User: The target is Gp2: MTIATTDSGNSNSSQNENSRFSELMEKLKGNKISNSQLREEVFNILLDDATESPSTGNYYTFEYDPKFADRLKEWDQYPLVYAMEYKKDNLIGANIHYIRGTNSRLKALNNKRFPKRTLRQYIPKNADRIFFEIKEDEVQLLSTLPIEKFHRNR

The starting minibinder is: DKLIRAVIKFLRENEEKIVRIAESLGFKDLLVFYTRFHKGAIRTVRYFQRKGAKESDVKELIEAYEKILNRMKEVISKKWREREANQ

Here is the predicted structure of the unmutated complex.
């Protein structure tokens, strides 16, 4: 649904199986799809939640392209970030993909406590100032999807 | 009212032109164009809802916008796959 039509009949907010990702999750159960196709489908679902100005306290995913990637040991092309603060114009957030294991990710999301090793600084220009906001009731599901793409320079 | 009908007419008459603009844009510019068009559509629909426009006219307005937005999403998906093929 691209333009909001008010759904006045649905008050049950705890059913993630009826979320926008329900069709995608059923497709994943029935078929093997590549991680590239999964990322495309996730980003197509999230296109309508794009913002140029992420707010602290909210969750975002985006395509990140560091300009000096050859100077980084490792970086995630498709981070899943809890936005924590701004240092000047740069976003400081916890990239949930650096938490190993689904159970540990769910615990971190439930407590809103993220290890310091997950903290990253993001320059908005390197995301083309396009950040996809993830609704709070969808972030646990999204954290289980293999959308990350790590790049390593030895 | 006449204003909402004029906007619907504009969208219908310019749908192809808007999609051709989307096709001509680079991937990054297209994402910005889509995002701004989508936010503009939401603001316009809400404006007419606040002004008490007929629900049937609001429904037509939403449909006209959604048709364009869905076609732009198809262009975005095509350009996404082209980028993946070239990486």
């Amino acid at each position: 649904m691209t333009i909001a039509t008010t759904d006045s009949g649905n008050s049950n907010s705890s059913q993630n199986e009826n979320s926008r990702f329900s069709e995608l999750m059923e497709k994943l159960k029935g078929n093997k799809i590549s991680n590239s196709q999964l990322r495309e489908e996730v980003f197509n679902i999230l296109l309508d939640d794009a913002t140029e100005s992420p707010s602290t306290g909210n969750y975002y995913t985006f395509e990140y392209d560091p300009k000096f990637a050859d100077r980084l040991k490792e970086w995630d092309q498709y981070p899943l970030v809890y936005a924590m603060e701004y240092k000047k114009d740069n976003l400081i957030g916890a990239n949930i993909h650096y938490i190993r294991g689904t159970n540990s990710r769910l615990k971190a999301l439930n407590n809103k406590r993220f290890p310091k090793r997950t903290l990253r600084q993001y320059i908005p220009k390197n995301a083309d100032r396009i950040f996809f906001e993830i609704k709070e009731d969808e972030v646990q599901l999204l954290s289980t999807l293999p959308i990350e793409k790590f790049h390593r320079n030895r | 009212d006449k204003l909402i009908r004029a906007v619907i007419k504009f969208l219908r008459e310019n749908e192809e032109k808007i999609v051709r603009i989307a096709e001509s844009l680079g991937f990054k510019d297209l994402l910005v164009f889509y995002t701004r068009f989508h936010k503009g559509a939401i603001r316009t629909v809400r404006y007419f809802q606040r002004k008490g426009a007929k629900e049937s006219d609001v429904k037509e307005l939403i449909e006209a916008y959604e048709k364009i937005l869905n076609r732009m999403k198809e262009v975005i998906s095509k350009k996404w796959r082209e980028r993946e093929a070239n990486q």

Expert: All structures and effects on binding here are computed predictions, plausible guesses rather than measurements.

User: The first trial changes binder glutamate 66 to leucine in helix 3, where the glutamate rests against the target's Ile3. What happens?

Expert: The replacement is predicted to be harmless, but brings no gain, so the starting design remains the current lead. Leucine keeps the contact with target Ile3 and adds Ala4, suggesting that extra nonpolar contact here is worth little.

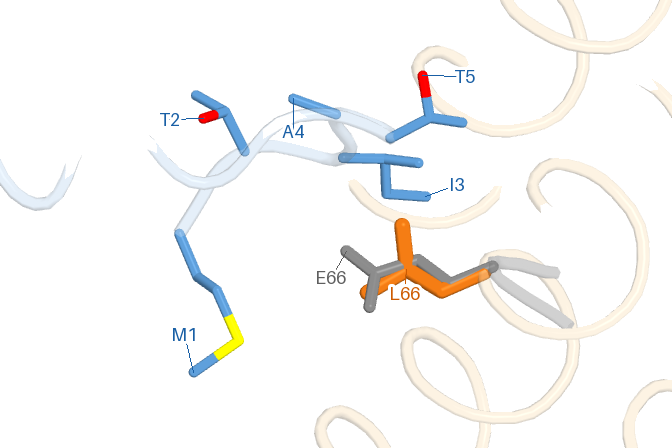
Glutamate 66 (gray) to leucine (orange), with target residues Met1 through Thr5 in blue. In every panel, a dashed line is a polar contact in that particular model; the text follows the consensus of the predictions, so the two can differ.

User: Binder Tyr65, next door, also leans on target Ile3. What about tyrosine 65 to isoleucine?

Expert: Predicted binding hardly moves, and tyrosine stays. Isoleucine has no lasting target contact, and binder His38 and Glu66 lose hold of target Thr2 and Ile3. A new hydrogen bond from binder Glu84 to target Tyr78 may compensate.

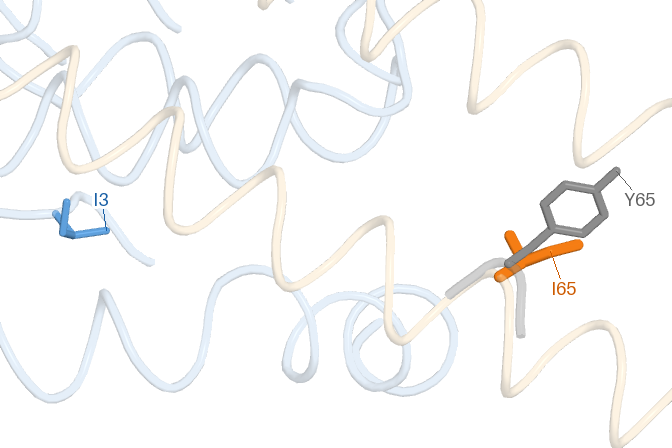
Tyrosine 65 to isoleucine, beside target Ile3.

User: In helix 3, binder Trp80 touches target Arg39, Glu40, Phe43 and Tyr78. How does tryptophan 80 to histidine fare?

Expert: It is expected neither to help nor to hurt, so the current lead stands. The smaller ring retains target Glu40 and Phe43, and binder Ile76 now also reaches Phe43. Partial coverage of this patch seems sufficient.

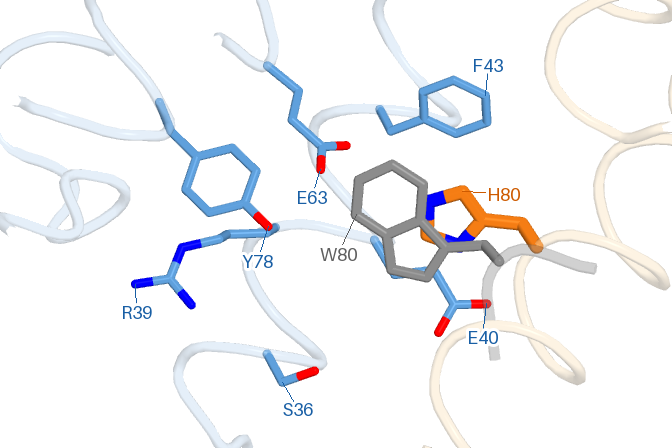
Tryptophan 80 to histidine, among target Arg39, Glu40, Phe43 and Tyr78.

User: And asparagine 70 to lysine with arginine 81 to lysine, both in helix 3? The asparagine grazes target Thr2, while the arginine forms a salt bridge with target Glu40.

Expert: The pair is predicted to be neutral and is not kept. Binder Lys70 brushes target Met1, and Lys81 touches target Glu40 without the bridge. Binder Ser77 gains a hydrogen bond to that glutamate, perhaps offsetting the loss.

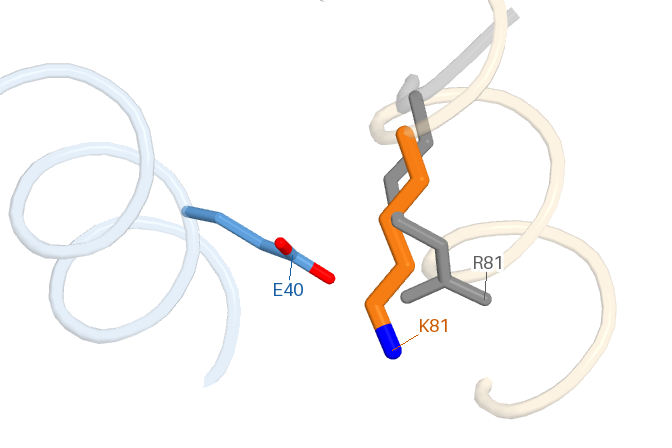
Arginine 81 to lysine, beside target Glu40.

User: Near the end of helix 3, binder Glu84 hydrogen-bonds to target Ser36. What does glutamate 84 to valine do?

Expert: It is expected to help, and this design becomes the current lead. Valine only skims Ser36. Elsewhere, binder Lys39 and Glu66 gain hydrogen bonds to target Thr51 and the Thr2 backbone, while binder Leu31 leaves target Ile130. Removing a negative charge near target Glu40 may contribute.

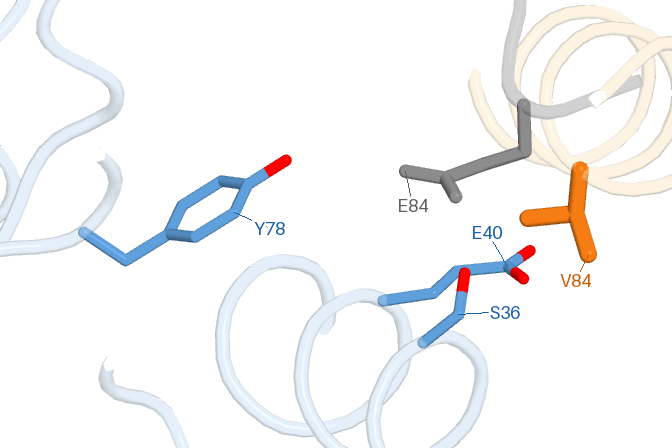
Glutamate 84 to valine, with target Ser36, Glu40 and Tyr78.

User: Binder Lys73, in helix 3, makes a salt bridge with target Asp48. What follows from lysine 73 to glutamate?

Expert: This is predicted to be very harmful, so lysine stays. The binder can no longer be placed reliably, leaving its contacts unknown. The likely cause is that attraction to Asp48 turns into repulsion.

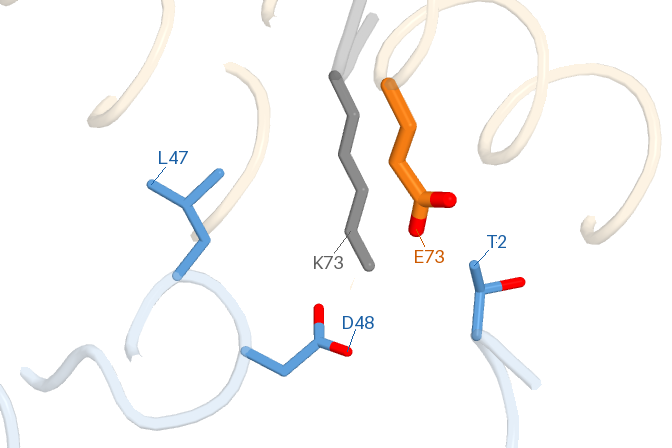
Lysine 73 to glutamate, with target Thr2, Leu47 and Asp48.

User: In helix 2, binder Lys28 forms a salt bridge with target Asp128. How about lysine 28 to arginine?

Expert: It is expected to hurt and is dropped. Arginine touches Asp128 without bridging. Binder Leu31 takes over from Val32 at target Ile130, and the recently gained hydrogen bonds to target Thr51 and Thr2 disappear. The charge is unchanged, so arginine's broader tip may fit less well.

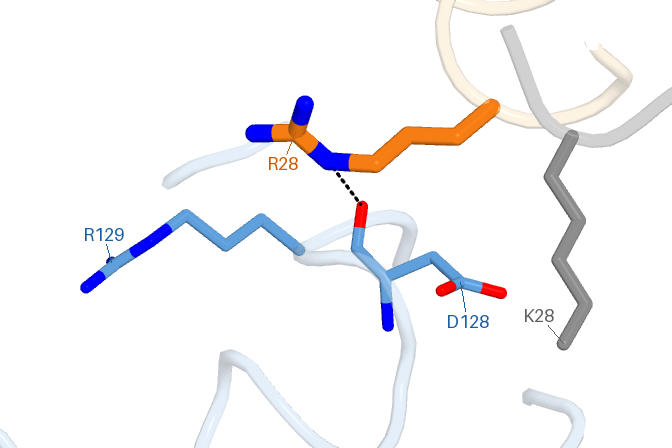
Lysine 28 to arginine, beside target Asp128 and Arg129.

User: What about isoleucine 42 to valine, at a helix 2 position that just reaches target Ile3?

Expert: No real change is predicted, and the current lead holds. Valine is equally marginal at Ile3, which probably explains the tolerance, although binder Glu66 loses its links to target Met1 and Thr2.

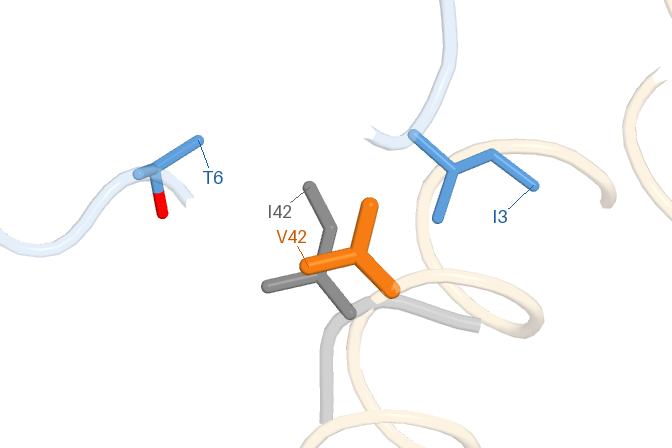
Isoleucine 42 to valine, near target Ile3 and Thr6.

User: Binder Lys39, in helix 2, lies against target Thr51 and hydrogen-bonds to it. What comes of lysine 39 to phenylalanine?

Expert: The replacement is predicted to be harmful and is set aside. The ring finds no stable partner, and binder Ala41 loses target Ile3, though binder Leu31 regains target Ile130. A rigid, nonpolar ring may suit this rather polar loop poorly.

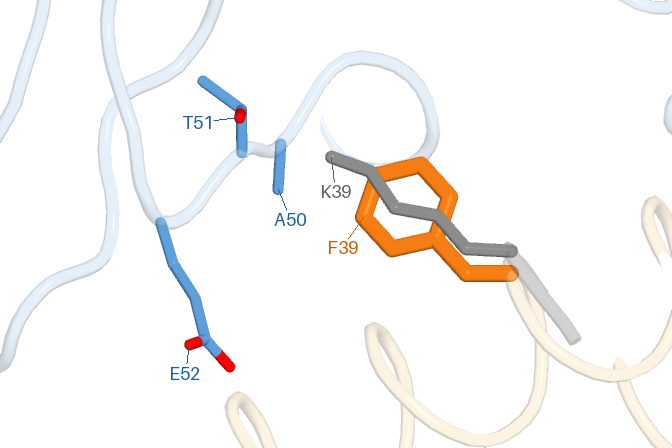
Lysine 39 to phenylalanine, with target Ala50, Thr51 and Glu52.

User: Another trial pairs glutamate 66 to phenylalanine with serine 77 to histidine in helix 3. The glutamate touches target Met1 and Ile3 and hydrogen-bonds to the backbone from Thr2 to Ala4; the serine grazes target Glu40 and Asn44. What is the result?

Expert: Together they are predicted to be harmless, without displacing the current lead. Binder Phe66 makes no lasting contact, while His77 rests on target Asn44 and hydrogen-bonds to it. A loss and a gain may cancel, but their effects cannot be separated.

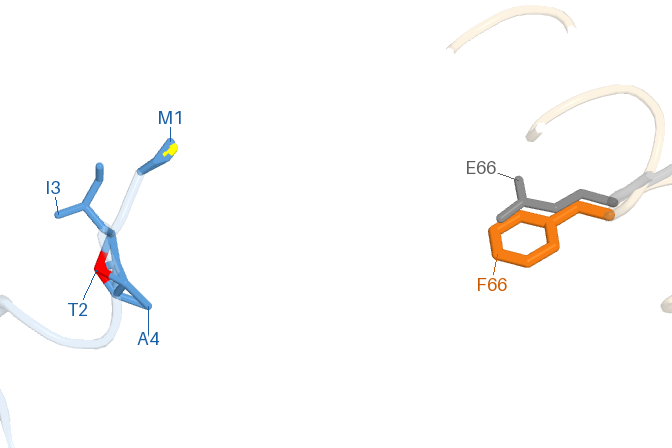
Glutamate 66 to phenylalanine, with target Met1 through Ala4.

User: What about glutamine 49 to tyrosine in helix 2 with arginine 83 to glutamine in helix 3? Binder Gln49 has no regular target partner, while Arg83 forms a salt bridge with target Glu63.

Expert: The pair is expected to hurt badly and is discarded. No dependable binding arrangement emerges. Losing the salt bridge is a plausible cause, but the tyrosine could also be responsible.

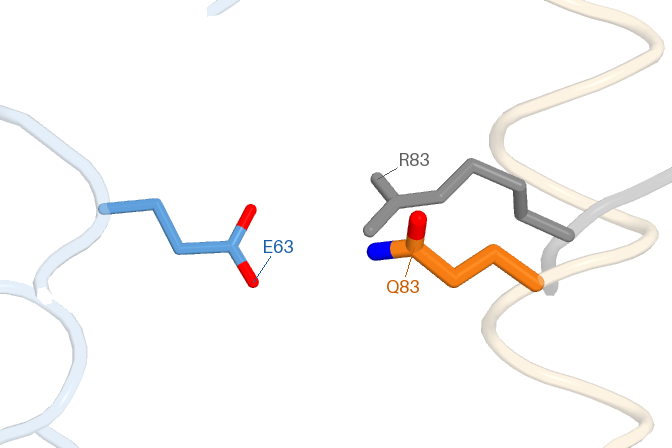
Arginine 83 to glutamine, beside target Glu63.

User: Binder Thr35, in helix 2, sits against target Ala50. How does threonine 35 to tryptophan do?

Expert: It is predicted to be strongly harmful, so threonine remains. Tryptophan touches target Ala50 and Glu52, and contacts appear elsewhere with target Phe43, Asp48 and Ile130. However, binder Lys39 and Glu66 lose hydrogen bonds to target Thr51 and Thr2. The bulky ring may shift the binder into a poorer fit despite the added contacts.

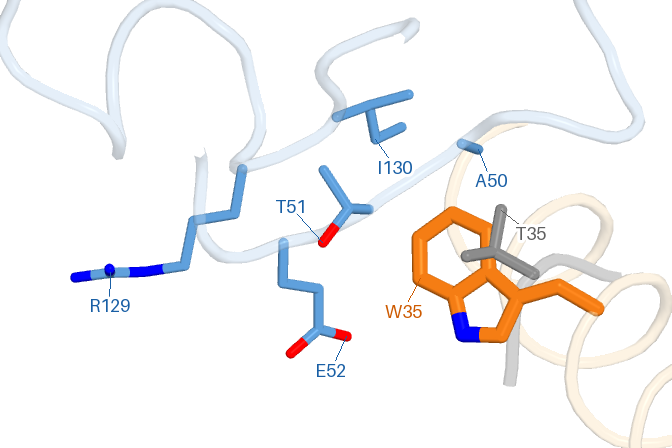
Threonine 35 to tryptophan, among target Ala50, Thr51, Glu52 and Ile130.

User: Back at binder Lys39, the partner of target Thr51, what does lysine 39 to glutamate do?

Expert: This is predicted to be harmless, though it is not adopted. Glutamate only brushes target Ala50, and the Thr51 hydrogen bond is gone. That bond thus seems dispensable, so phenylalanine's penalty more likely reflects its bulk or nonpolar character.

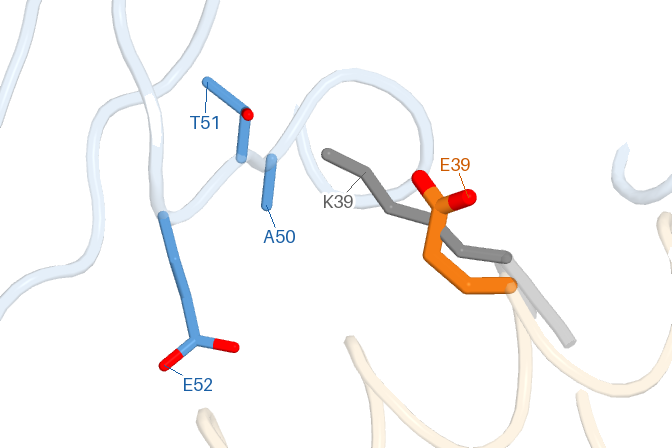
Lysine 39 to glutamate, with target Ala50, Thr51 and Glu52.

User: Binder Phe27, in helix 2, has no consistent target contact. What about phenylalanine 27 to tyrosine?

Expert: Predicted to be helpful, it joins Val84 in the current lead. Tyrosine lightly touches target Phe43 and Glu63, and binder Leu31 regains target Ile130. The hydroxyl may suit this partly polar edge, though such faint contacts do not fully explain the gain.

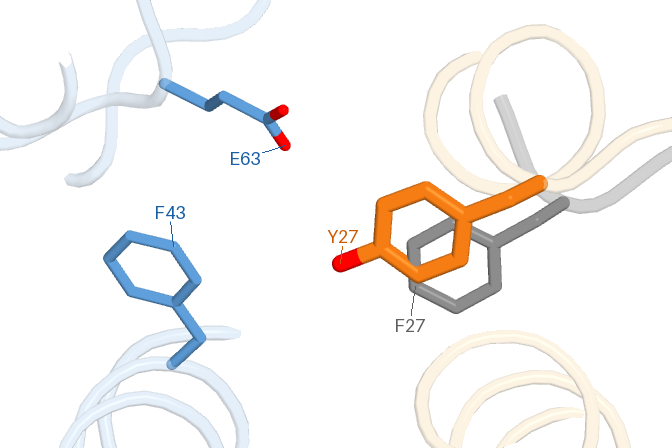
Phenylalanine 27 to tyrosine, near target Phe43 and Glu63.

User: And isoleucine 62 to methionine, where helix 3 meets target Ile3?

Expert: Expected binding is about the same, so isoleucine stays. Methionine gives up Ile3 for a glancing touch on target Thr5, suggesting that the original contact is not essential.

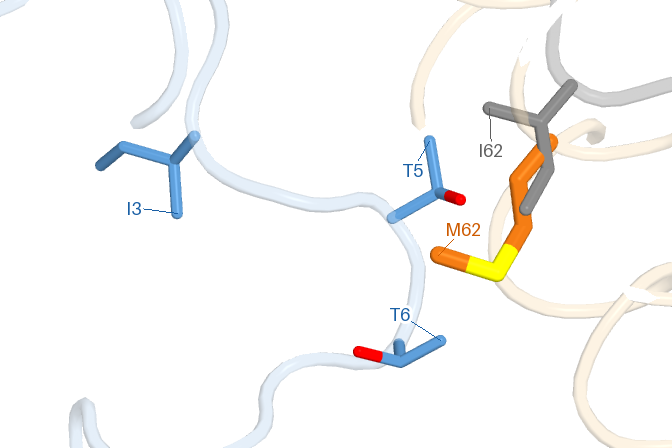
Isoleucine 62 to methionine, with target Ile3, Thr5 and Thr6.

User: What about tyrosine 34 to phenylalanine in helix 2 with serine 77 to alanine in helix 3? The tyrosine lies on target Leu47 and hydrogen-bonds to Asp48; the serine skims target Glu40 and Asn44.

Expert: The pair is expected to help, and both enter the current lead. Phenylalanine keeps Leu47 without the hydrogen bond, and alanine just reaches Glu40. Binder Thr35 gains target Thr51, while binder Leu31 loses target Ile130. Burying one less hydroxyl could be favorable, as could alanine's preference for helices, but neither replacement can take the credit alone.

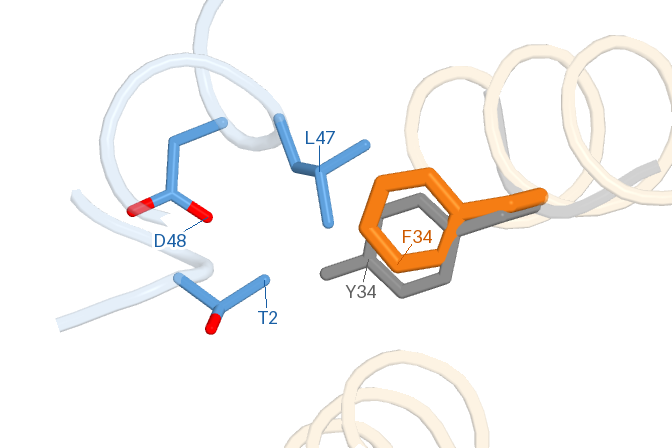
Tyrosine 34 to phenylalanine, with target Thr2, Leu47 and Asp48.

User: How about alanine 41 to glycine in helix 2 with isoleucine 62 to tryptophan in helix 3? Both old residues touch target Ile3, the alanine only faintly.

Expert: The predicted effect is neutral, and neither is kept. Neither new residue holds a target contact, and binder His38 and Tyr65 let go of target Thr2 and Ile3. The grip on this end of the target appears forgiving.

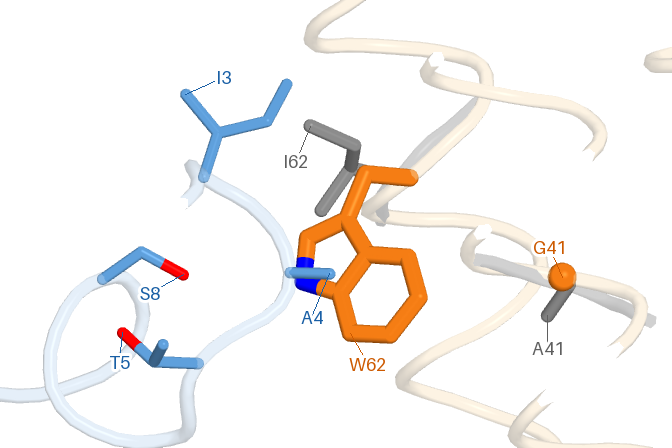
Isoleucine 62 to tryptophan and alanine 41 to glycine, with target Ile3, Ala4, Thr5 and Ser8.

User: Which design is best overall?

Expert: It combines glutamate 84 to valine, phenylalanine 27 to tyrosine, tyrosine 34 to phenylalanine and serine 77 to alanine. It is predicted to be far better than the start, with a confidently modelled interface.

Its sequence is: DKLIRAVIKFLRENEEKIVRIAESLGYKDLLVFFTRFHKGAIRTVRYFQRKGAKESDVKELIEAYEKILNRMKEVIAKKWRERVANQ

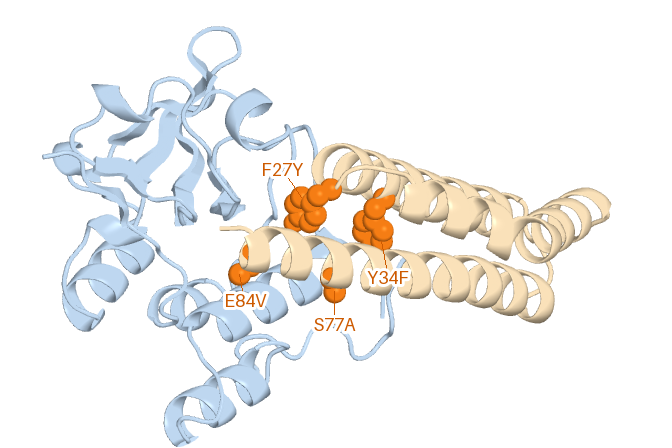
The whole final complex, with the target pale blue, the binder pale orange and the side chains that differ from the start as orange spheres.

User: What does Gp2 want from a binder?

Expert: The predictions favor positive side chains facing its acidic residues, most clearly binder Lys73 at target Asp48 and binder Lys28 at target Asp128. Binder Arg83 at target Glu63 may matter too, though it changes only in a pair. Binder Arg36 also bridges to target Glu52, but is never varied.

Around those charges, the favored design puts nonpolar Phe34 and Ile76 on target Leu47, Val32 on target Ile130, and compact Thr35 against target Ala50. It has Tyr27 and Val84 at the margins, Ala77 together with Phe34, and a ring at position 80, where histidine also serves. Binder positions 62, 65 and 66, around target Ile3, tolerate varied side chains.

On the binder, the predictions argue against negative charge at 73, great bulk at 35, phenylalanine in place of a flexible polar residue at 39, and arginine at 28.